# Antibody Fv variants against the RelE toxin

The target is the addiction module toxin RelE from Listeriaceae.

Target sequence: MKYDIELTNLAAKQLKKMDGSVKQMLLKGIKRLAERGDTIGKPLGGELAGCRELKFRADGLRLIYTMDNGKIVITILTIAKREDDVVFQMALNELKKEIAAAWSSSR

Starting Fv, numbered sequentially along each chain: VH: QVQLQESGAGLVKPSETLSLTCGVAGGFSDDAYWSWIRQPPGKGLEWIGEIIGSFVSNYNPSLKSRVTISVDTSKSQFSLKLSSVTAADTAVYYCARAESYRGSNYVFAYWGQGTLVTVSS VL: DIQMTQSPSILSASVGDRVTITCRASQSISNDLAWYQQKPGKAPTLVIYDANKLASGVPSRFSGTESGTEFTLTISSLQPDDFATYYCQQTDDSPYTFGQGTKLEIK

Co-folded model of the target and the binder:
């Protein structure tokens, strides 16, 4: 309840395709983000500075997210398996889209 | 069997916030996808957004900056707020439930009856 | 956004006719396509899901096909109850877009 959770279009498609047991586990972890997102994820660095990740080790999944300071909104950028940093490149691409969209719609 | 019904003010002034509630009878599942869809008079349908598990939202990018969808599980309701409305937001608003948890593709099998919201001075 | 283009916009037909409505997606959507029927003053009702599967309670005279990005809804012998507006919708990628509709009118 502390944070509103939003998905990018990519993350929404990824979540929709998860099977029922994996989806339930992801939703449980995302609920913890809604409650404690400022403290529970691992901070990322480099071009993803300001983003965080949650690990879902049983399924090899990473959930990459960012927080919009001052709006109390967490945006989940991508949910995917960690494969030779592909998940982090997906996150960077989505982050660039979010920044571009925010600049275009700033009011 | 799931039954949905929209409620809220049918007249909203420009620049104000449109606010609707969907009452849900017959099952409020944490893993269901709850959507708002609108239809301007005489025109086609537009998906507004969805909320999943009472707290995860996904919005149509064209409306994202003005839309909030939320859930009150204690009342078996979910709601739509659309801020800064104009005449272009005049439409019949539907709430709907999509089913994806049971292994089938997304379909909107359950719809409310719809409620007209007019944006006028 | 995936654009869904329906044709024709208006279709005049008589009871007993075979009618076909076409919907084309601007990119591949797999079989994530549904057809809805809407009568004046009423909510849409599901007719076809997964491109070609009949929804519960829908008469067997309705059928759906897919070929690449083109999808069809066919009514093999039109009945009085079938005069309505029909919409296709893709659910492959959000926003989940609808076609503009086809109004099926009595000749």

Every structure and binding outcome here comes from computation, not measurement.

## 1. Heavy-chain I52M

From what the model says, I52M likely diminishes binding. Ile52, in CDR-H2, rests against Leu27 on a target helix. The methionine variant yields no reliable pose, so contacts cannot explain the drop, though a longer, more flexible side chain may fit less well. The starting design remains the template.

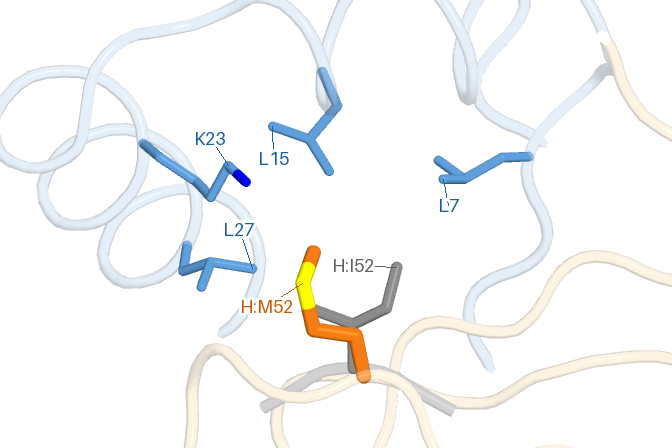
Heavy-chain I52M, with the old side chain in gray, the new one in orange, and target Leu7, Leu15, Lys23 and Leu27 in blue. The close-ups each come from a single predicted structure, whose polar contacts are dashed; only those that persist from model to model count as bonds in the text.

## 2. Heavy-chain F55Q

The predicted verdict on F55Q is that it destabilizes binding. Phe55, also in CDR-H2, lies across target Leu27, Ile30 and Lys31. The glutamine variant cannot be placed with confidence, but a polar amide is plausibly a poor partner for this largely hydrophobic helix face. The template keeps Phe55.

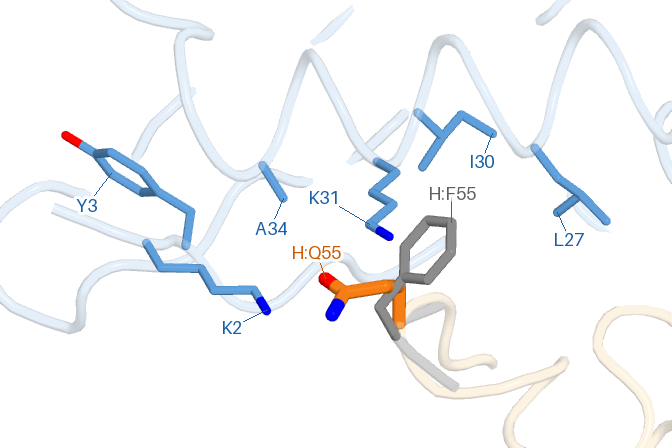
Heavy-chain F55Q with target Leu27, Ile30, Lys31 and Ala34.

## 3. Heavy-chain S57K

Binding with S57K is predicted to improve. Ser57 in CDR-H2 pairs with a target strand through backbone hydrogen bonds to Ile5 and Leu7. Lysine keeps that pairing, adds a salt bridge to target Asp4 and lies against Glu6, while heavy-chain Ile52 loses its packing against target Leu27.

A positive side chain suits this acidic strand, although the benefit could also come from how the residue shapes the backbone. S57K enters the template.

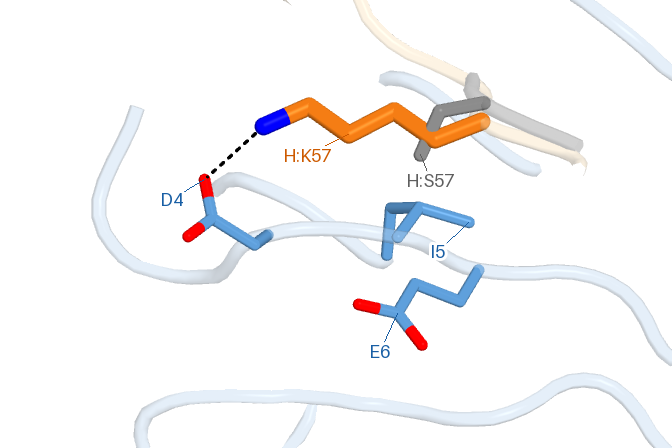
Heavy-chain S57K with target Asp4, Ile5 and Glu6.

## 4. Light-chain T91S+S94R

In silico, T91S+S94R should not appreciably alter affinity. In CDR-L3, residue 91 bonds to target Lys16 through its backbone with either side chain. Arg94, like serine, hydrogen-bonds to target Asn9, and it also reaches Ala12 and the backbone of Leu7 and Thr8. Light-chain Asp32 gains a salt bridge to target Lys16.

Meanwhile, heavy-chain Lys57, Asn58 and Tyr59 lose contacts with target Leu7, Ala12 and Glu6, respectively. Gains on one chain seem to cancel losses on the other, and neither edit is kept.

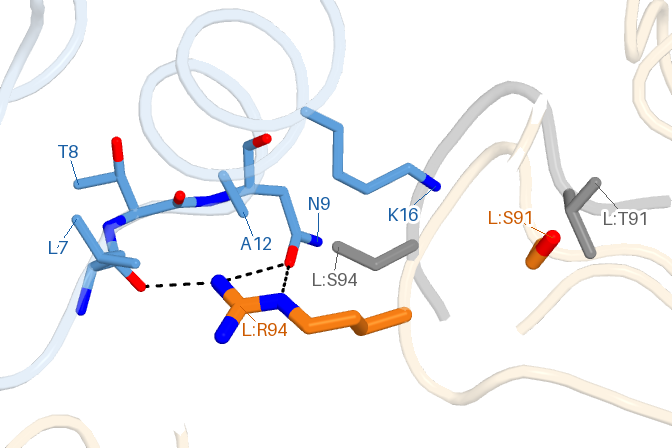
Light-chain T91S+S94R with target Leu7, Thr8, Asn9, Ala12 and Lys16.

## 5. Heavy-chain F55L+Y106H

According to the model, F55L+Y106H likely has little effect on binding. Leu55 retains phenylalanine's contacts with target Met1, Ile30 and Lys31, giving up Leu27. In CDR-H3, His106 leans on target Lys16 as tyrosine does. This suggests that position 55 can manage without an aromatic ring if it stays hydrophobic. The template is unchanged.

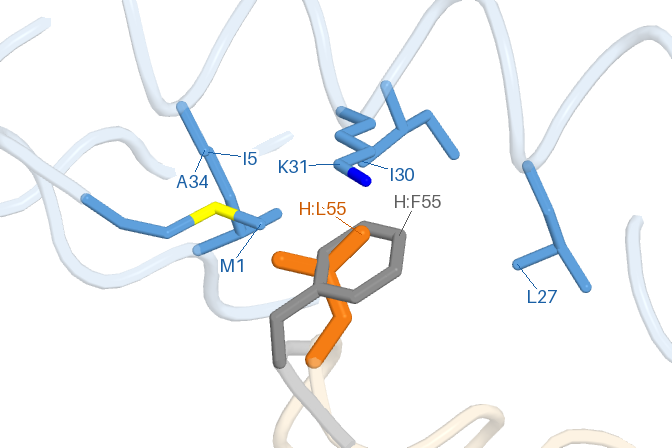
Heavy-chain F55L with target Met1, Leu27, Ile30 and Lys31.

## 6. Heavy-chain F55E+V56N

For F55E+V56N, the computed verdict is strongly destabilizing for binding. In the template, Phe55 covers target Met1, Leu27, Ile30 and Lys31, while Val56 sits against Ile5 and Leu7. No dependable pose emerges for the variant. Burying a charge and an amide against these mostly nonpolar groups is probably costly, but their effects cannot be separated. Both edits are dropped.

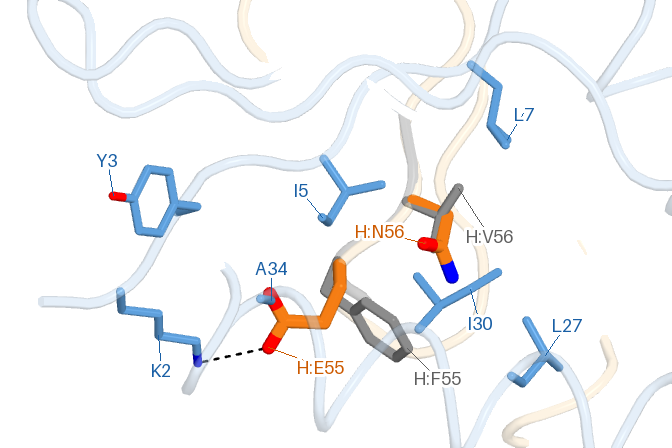
Heavy-chain F55E+V56N with target Ile5, Leu7, Leu27 and Ile30.

## 7. Heavy-chain V56N+S104G

Binding with V56N+S104G is predicted to worsen sharply. Val56 contacts target Ile5 and Leu7, whereas Ser104 in CDR-H3 has no consistent partner, and the variant's pose is again uncertain. V56N is the likelier cause, since it appears in both large drops, although glycine could also loosen CDR-H3. Neither edit is carried forward.

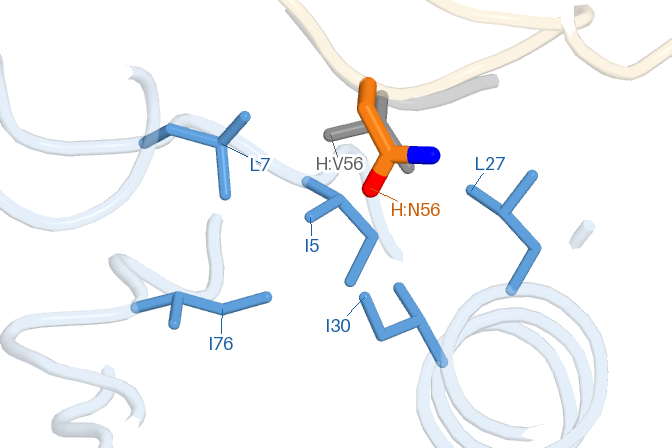
Heavy-chain V56N with target Ile5, Leu7, Leu27, Ile30 and Ile76.

## 8. Heavy-chain K57P

In silico, K57P should leave affinity about the same. Proline gives up the salt bridge to target Asp4 and the backbone pairing with Ile5 and Leu7, and only grazes Ile5. Heavy-chain Asn58, Tyr59 and Lys64 also lose contacts, while heavy-chain Tyr33 gains packing against target Lys23.

The contacts do not explain why so much loss is tolerated, though proline's rigidity may compensate. Lys57 stays in the template.

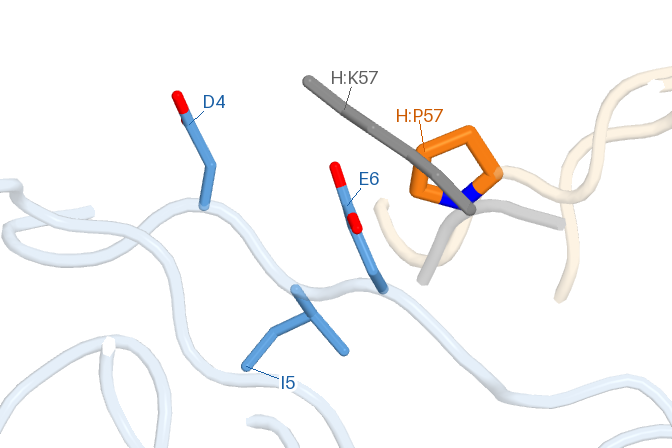
Heavy-chain K57P with target Asp4, Ile5 and Glu6.

## 9. Heavy-chain V56A

The model indicates that V56A likely enhances binding. Valine presses against target Ile5 and Leu7, whereas alanine only brushes them and Ile30. Target Asn9 gains a hydrogen bond from heavy-chain Asn58 and loses one from the backbone of light-chain Ser94. A smaller side chain that is still nonpolar may let CDR-H2 settle more comfortably along the strand. V56A joins the template.

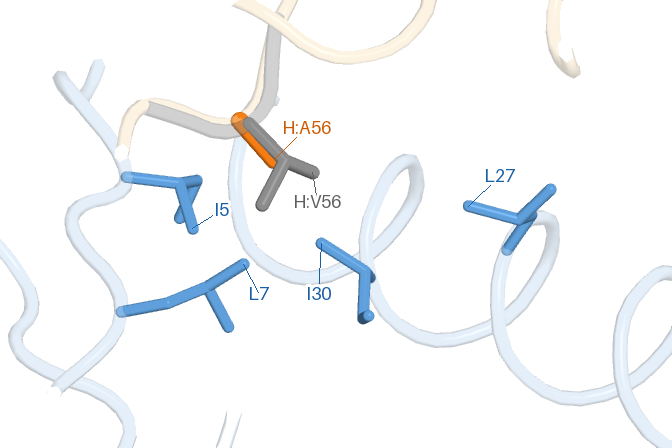
Heavy-chain V56A with target Ile5, Leu7, Leu27 and Ile30.

## 10. Heavy-chain I52L + light-chain D93G

The prediction for I52L+D93G is a large destabilization of binding. Heavy-chain Leu52 packs against target Leu15 and Leu27, which isoleucine only skims. Light-chain Gly93 loses aspartate's contact with target Lys13, and the bond from heavy-chain Asn58 to target Asn9 disappears. Leucine's shape could displace CDR-H2, or glycine could slacken CDR-L3, and this variant cannot distinguish the two. The template takes neither edit.

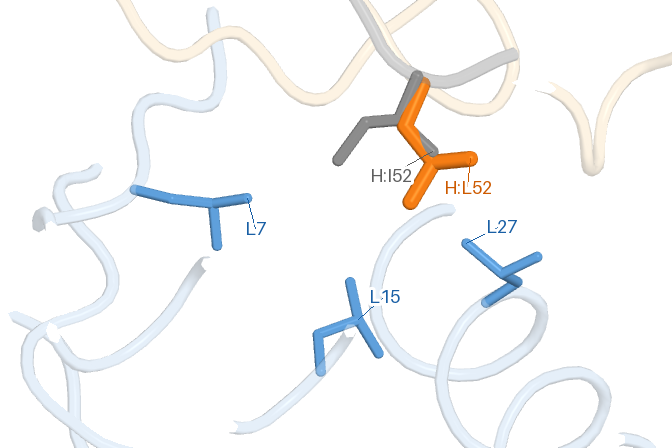
Heavy-chain I52L with target Leu7, Leu15 and Leu27.

## 11. Light-chain D92I

Modelled binding with D92I improves. Asp92 in CDR-L3 forms a salt bridge with target Lys13, which isoleucine hardly reaches, but neighboring light-chain Asp93 takes over the bridge. Heavy-chain Tyr33 and Phe55 gain packing against target Lys16 and Ile5, respectively, while light-chain Asp32 loses a bridge to target Lys17. The benefit thus appears to come from rearrangement around the edit. D92I is carried forward.

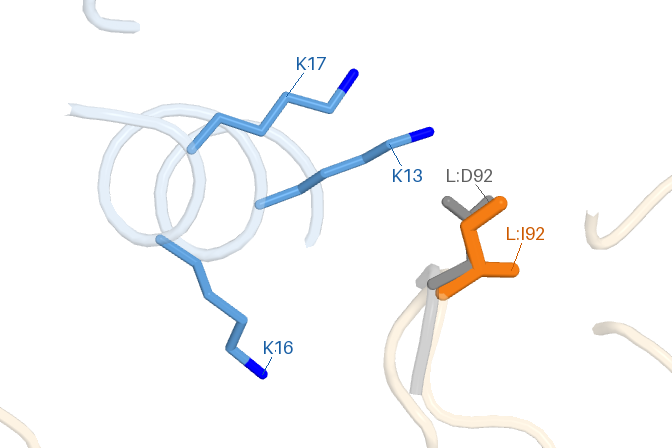
Light-chain D92I with target Lys13, Lys16 and Lys17.

## 12. Heavy-chain Y59N

In silico, Y59N should lower affinity for the target. Tyr59 in CDR-H2 rests on target Glu6, while asparagine finds no lasting contact. Heavy-chain Phe55 also loses target Ile5, although heavy-chain Ile52 picks up Leu15. The ring probably provides reach and surface that the short amide lacks, and the template retains it.

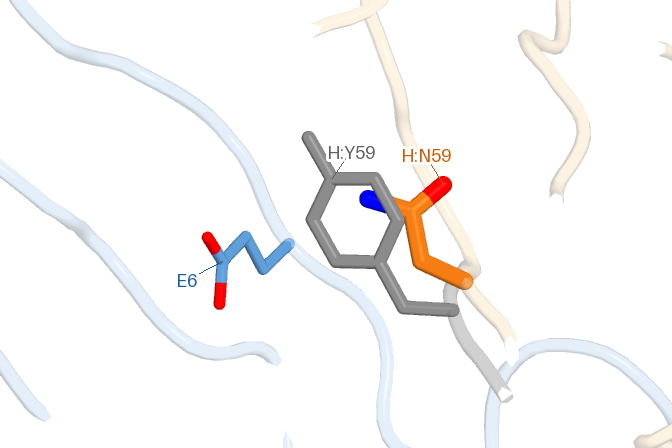
Heavy-chain Y59N with target Glu6.

## 13. Heavy-chain K57G

From what the model says, K57G likely diminishes binding greatly. Glycine preserves the backbone bonds to target Ile5 and Leu7 but loses the salt bridge to Asp4. Charge is unlikely to be the whole story, because proline loses the same bridge on an earlier template at little cost. Glycine's flexibility may make the bound loop shape harder to hold. Lys57 remains.

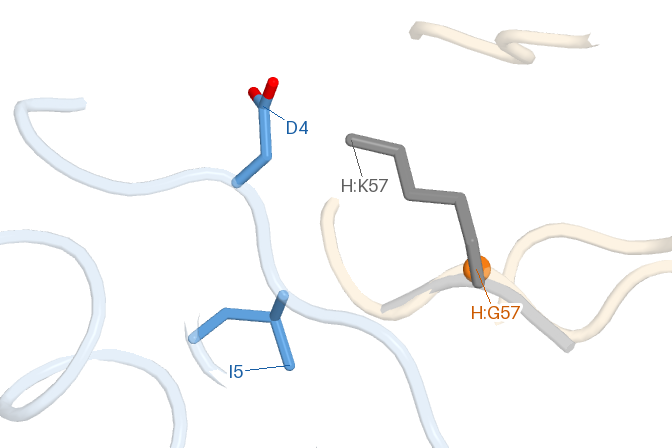
Heavy-chain K57G with target Asp4 and Ile5.

## 14. Light-chain S94N

S94N is computed to be destabilizing for binding. Ser94 hydrogen-bonds to target Asn9, while the new asparagine stays against that residue but bonds through its backbone instead. Light-chain Asp93 gains a bond to target Asn9 as heavy-chain Asn58 loses its own, and heavy-chain Phe55 and Tyr59 come away from target Ile5 and Glu6. The edit may disturb how the heavy chain sits, and it is not kept.

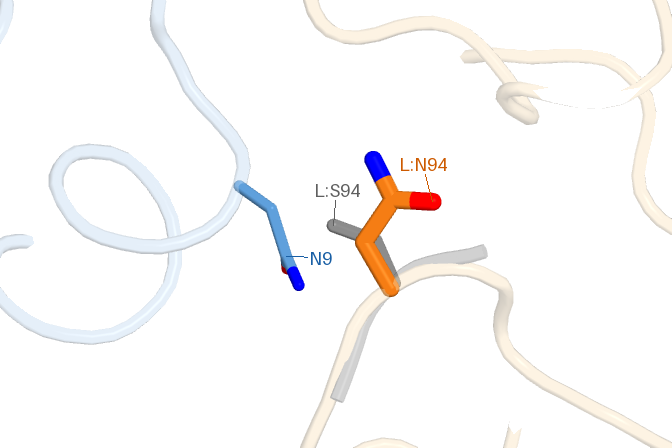
Light-chain S94N with target Asn9.

## 15. Heavy-chain F55V+Y106D

Binding with F55V+Y106D is expected to improve. Val55 holds on to target Met1, Ile30 and Lys31 but releases Ile5 and Leu27. Asp106 keeps tyrosine's packing against target Lys16 and trades a hydrogen bond to Lys23 for a salt bridge to Lys16.

Elsewhere in the heavy chain, Glu50 also bridges to target Lys16, Ile52 packs against it, and Tyr33 bonds to target Lys23. Better charge pairing around Lys16 is a plausible explanation, but neither edit is tested alone. Both enter the template.

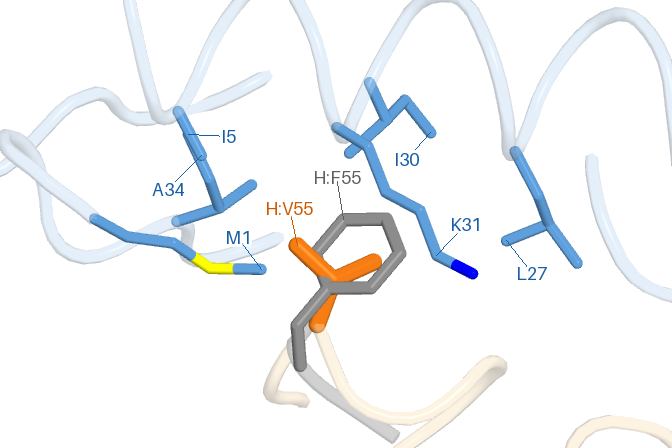
Heavy-chain F55V with target Met1, Ile5, Leu27, Ile30 and Lys31.

## 16. Heavy-chain G53Y

In silico, G53Y should reduce affinity. Gly53 in CDR-H2 sits just within reach of target Leu27 and Lys31, while tyrosine packs against Lys23 and Leu27. The added contact does not explain the loss. Perhaps the loop needs glycine's small size or unusual backbone angles. The template keeps Gly53.

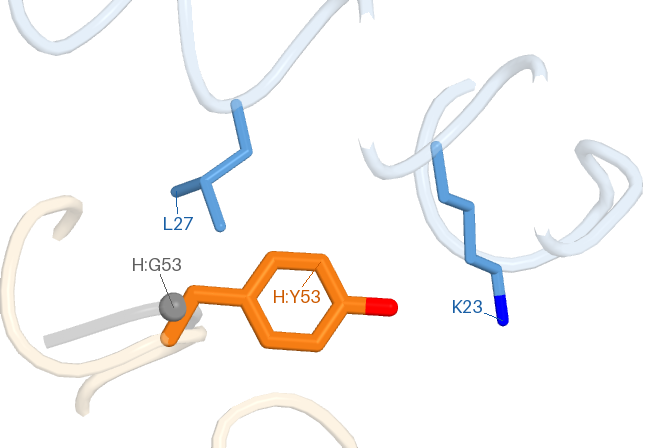
Heavy-chain G53Y with target Lys23 and Leu27.

## The final design and what the target wants

The best design is variant 15, which carries heavy-chain F55V+V56A+S57K+Y106D and light-chain D92I. It is predicted to bind far better than the start, and its interface is modelled with confidence.

Final sequence: VH: QVQLQESGAGLVKPSETLSLTCGVAGGFSDDAYWSWIRQPPGKGLEWIGEIIGSVAKNYNPSLKSRVTISVDTSKSQFSLKLSSVTAADTAVYYCARAESYRGSNDVFAYWGQGTLVTVSS VL: DIQMTQSPSILSASVGDRVTITCRASQSISNDLAWYQQKPGKAPTLVIYDANKLASGVPSRFSGTESGTEFTLTISSLQPDDFATYYCQQTIDSPYTFGQGTKLEIK

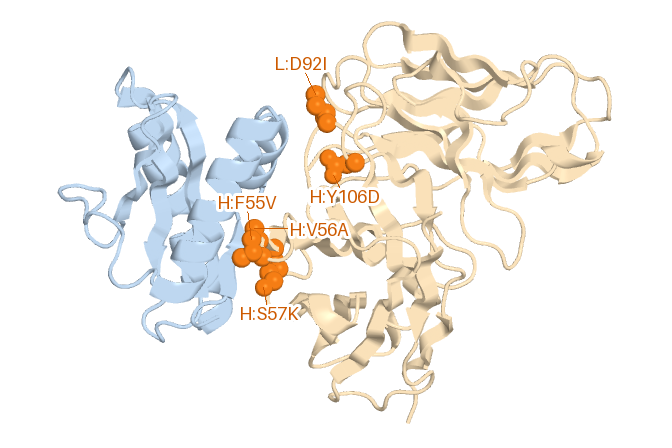
The whole final complex, with the target in pale blue, the binder in pale orange and the side chains that differ from the start as orange spheres.

The predictions favor an interface built on heavy-chain CDR-H2, with its backbone paired to target Ile5 and Leu7. In that loop, they favor a hydrophobic residue at 55 against target Met1, Ile30 and Lys31, a small nonpolar one at 56, lysine at 57 beside target Asp4, and tyrosine at 59 over target Glu6. Heavy-chain Ile52 and Gly53 are best left in place.

Around this core, the models favor complementary charges. Heavy-chain Glu50 and Asp106 meet target Lys16, heavy-chain Asp30 meets target Lys31, and heavy-chain Lys64 meets target Glu6 and Glu98. In the light chain, Asp93 pairs with target Lys13, so position 92 need not be acidic, and Ser94 joins heavy-chain Asn58 in bonding to target Asn9.

The predictions argue against polar side chains at heavy-chain 55 and probably 56, glycine at heavy-chain 57, a bulky ring at heavy-chain 53, and asparagine at heavy-chain 59 or light-chain 94.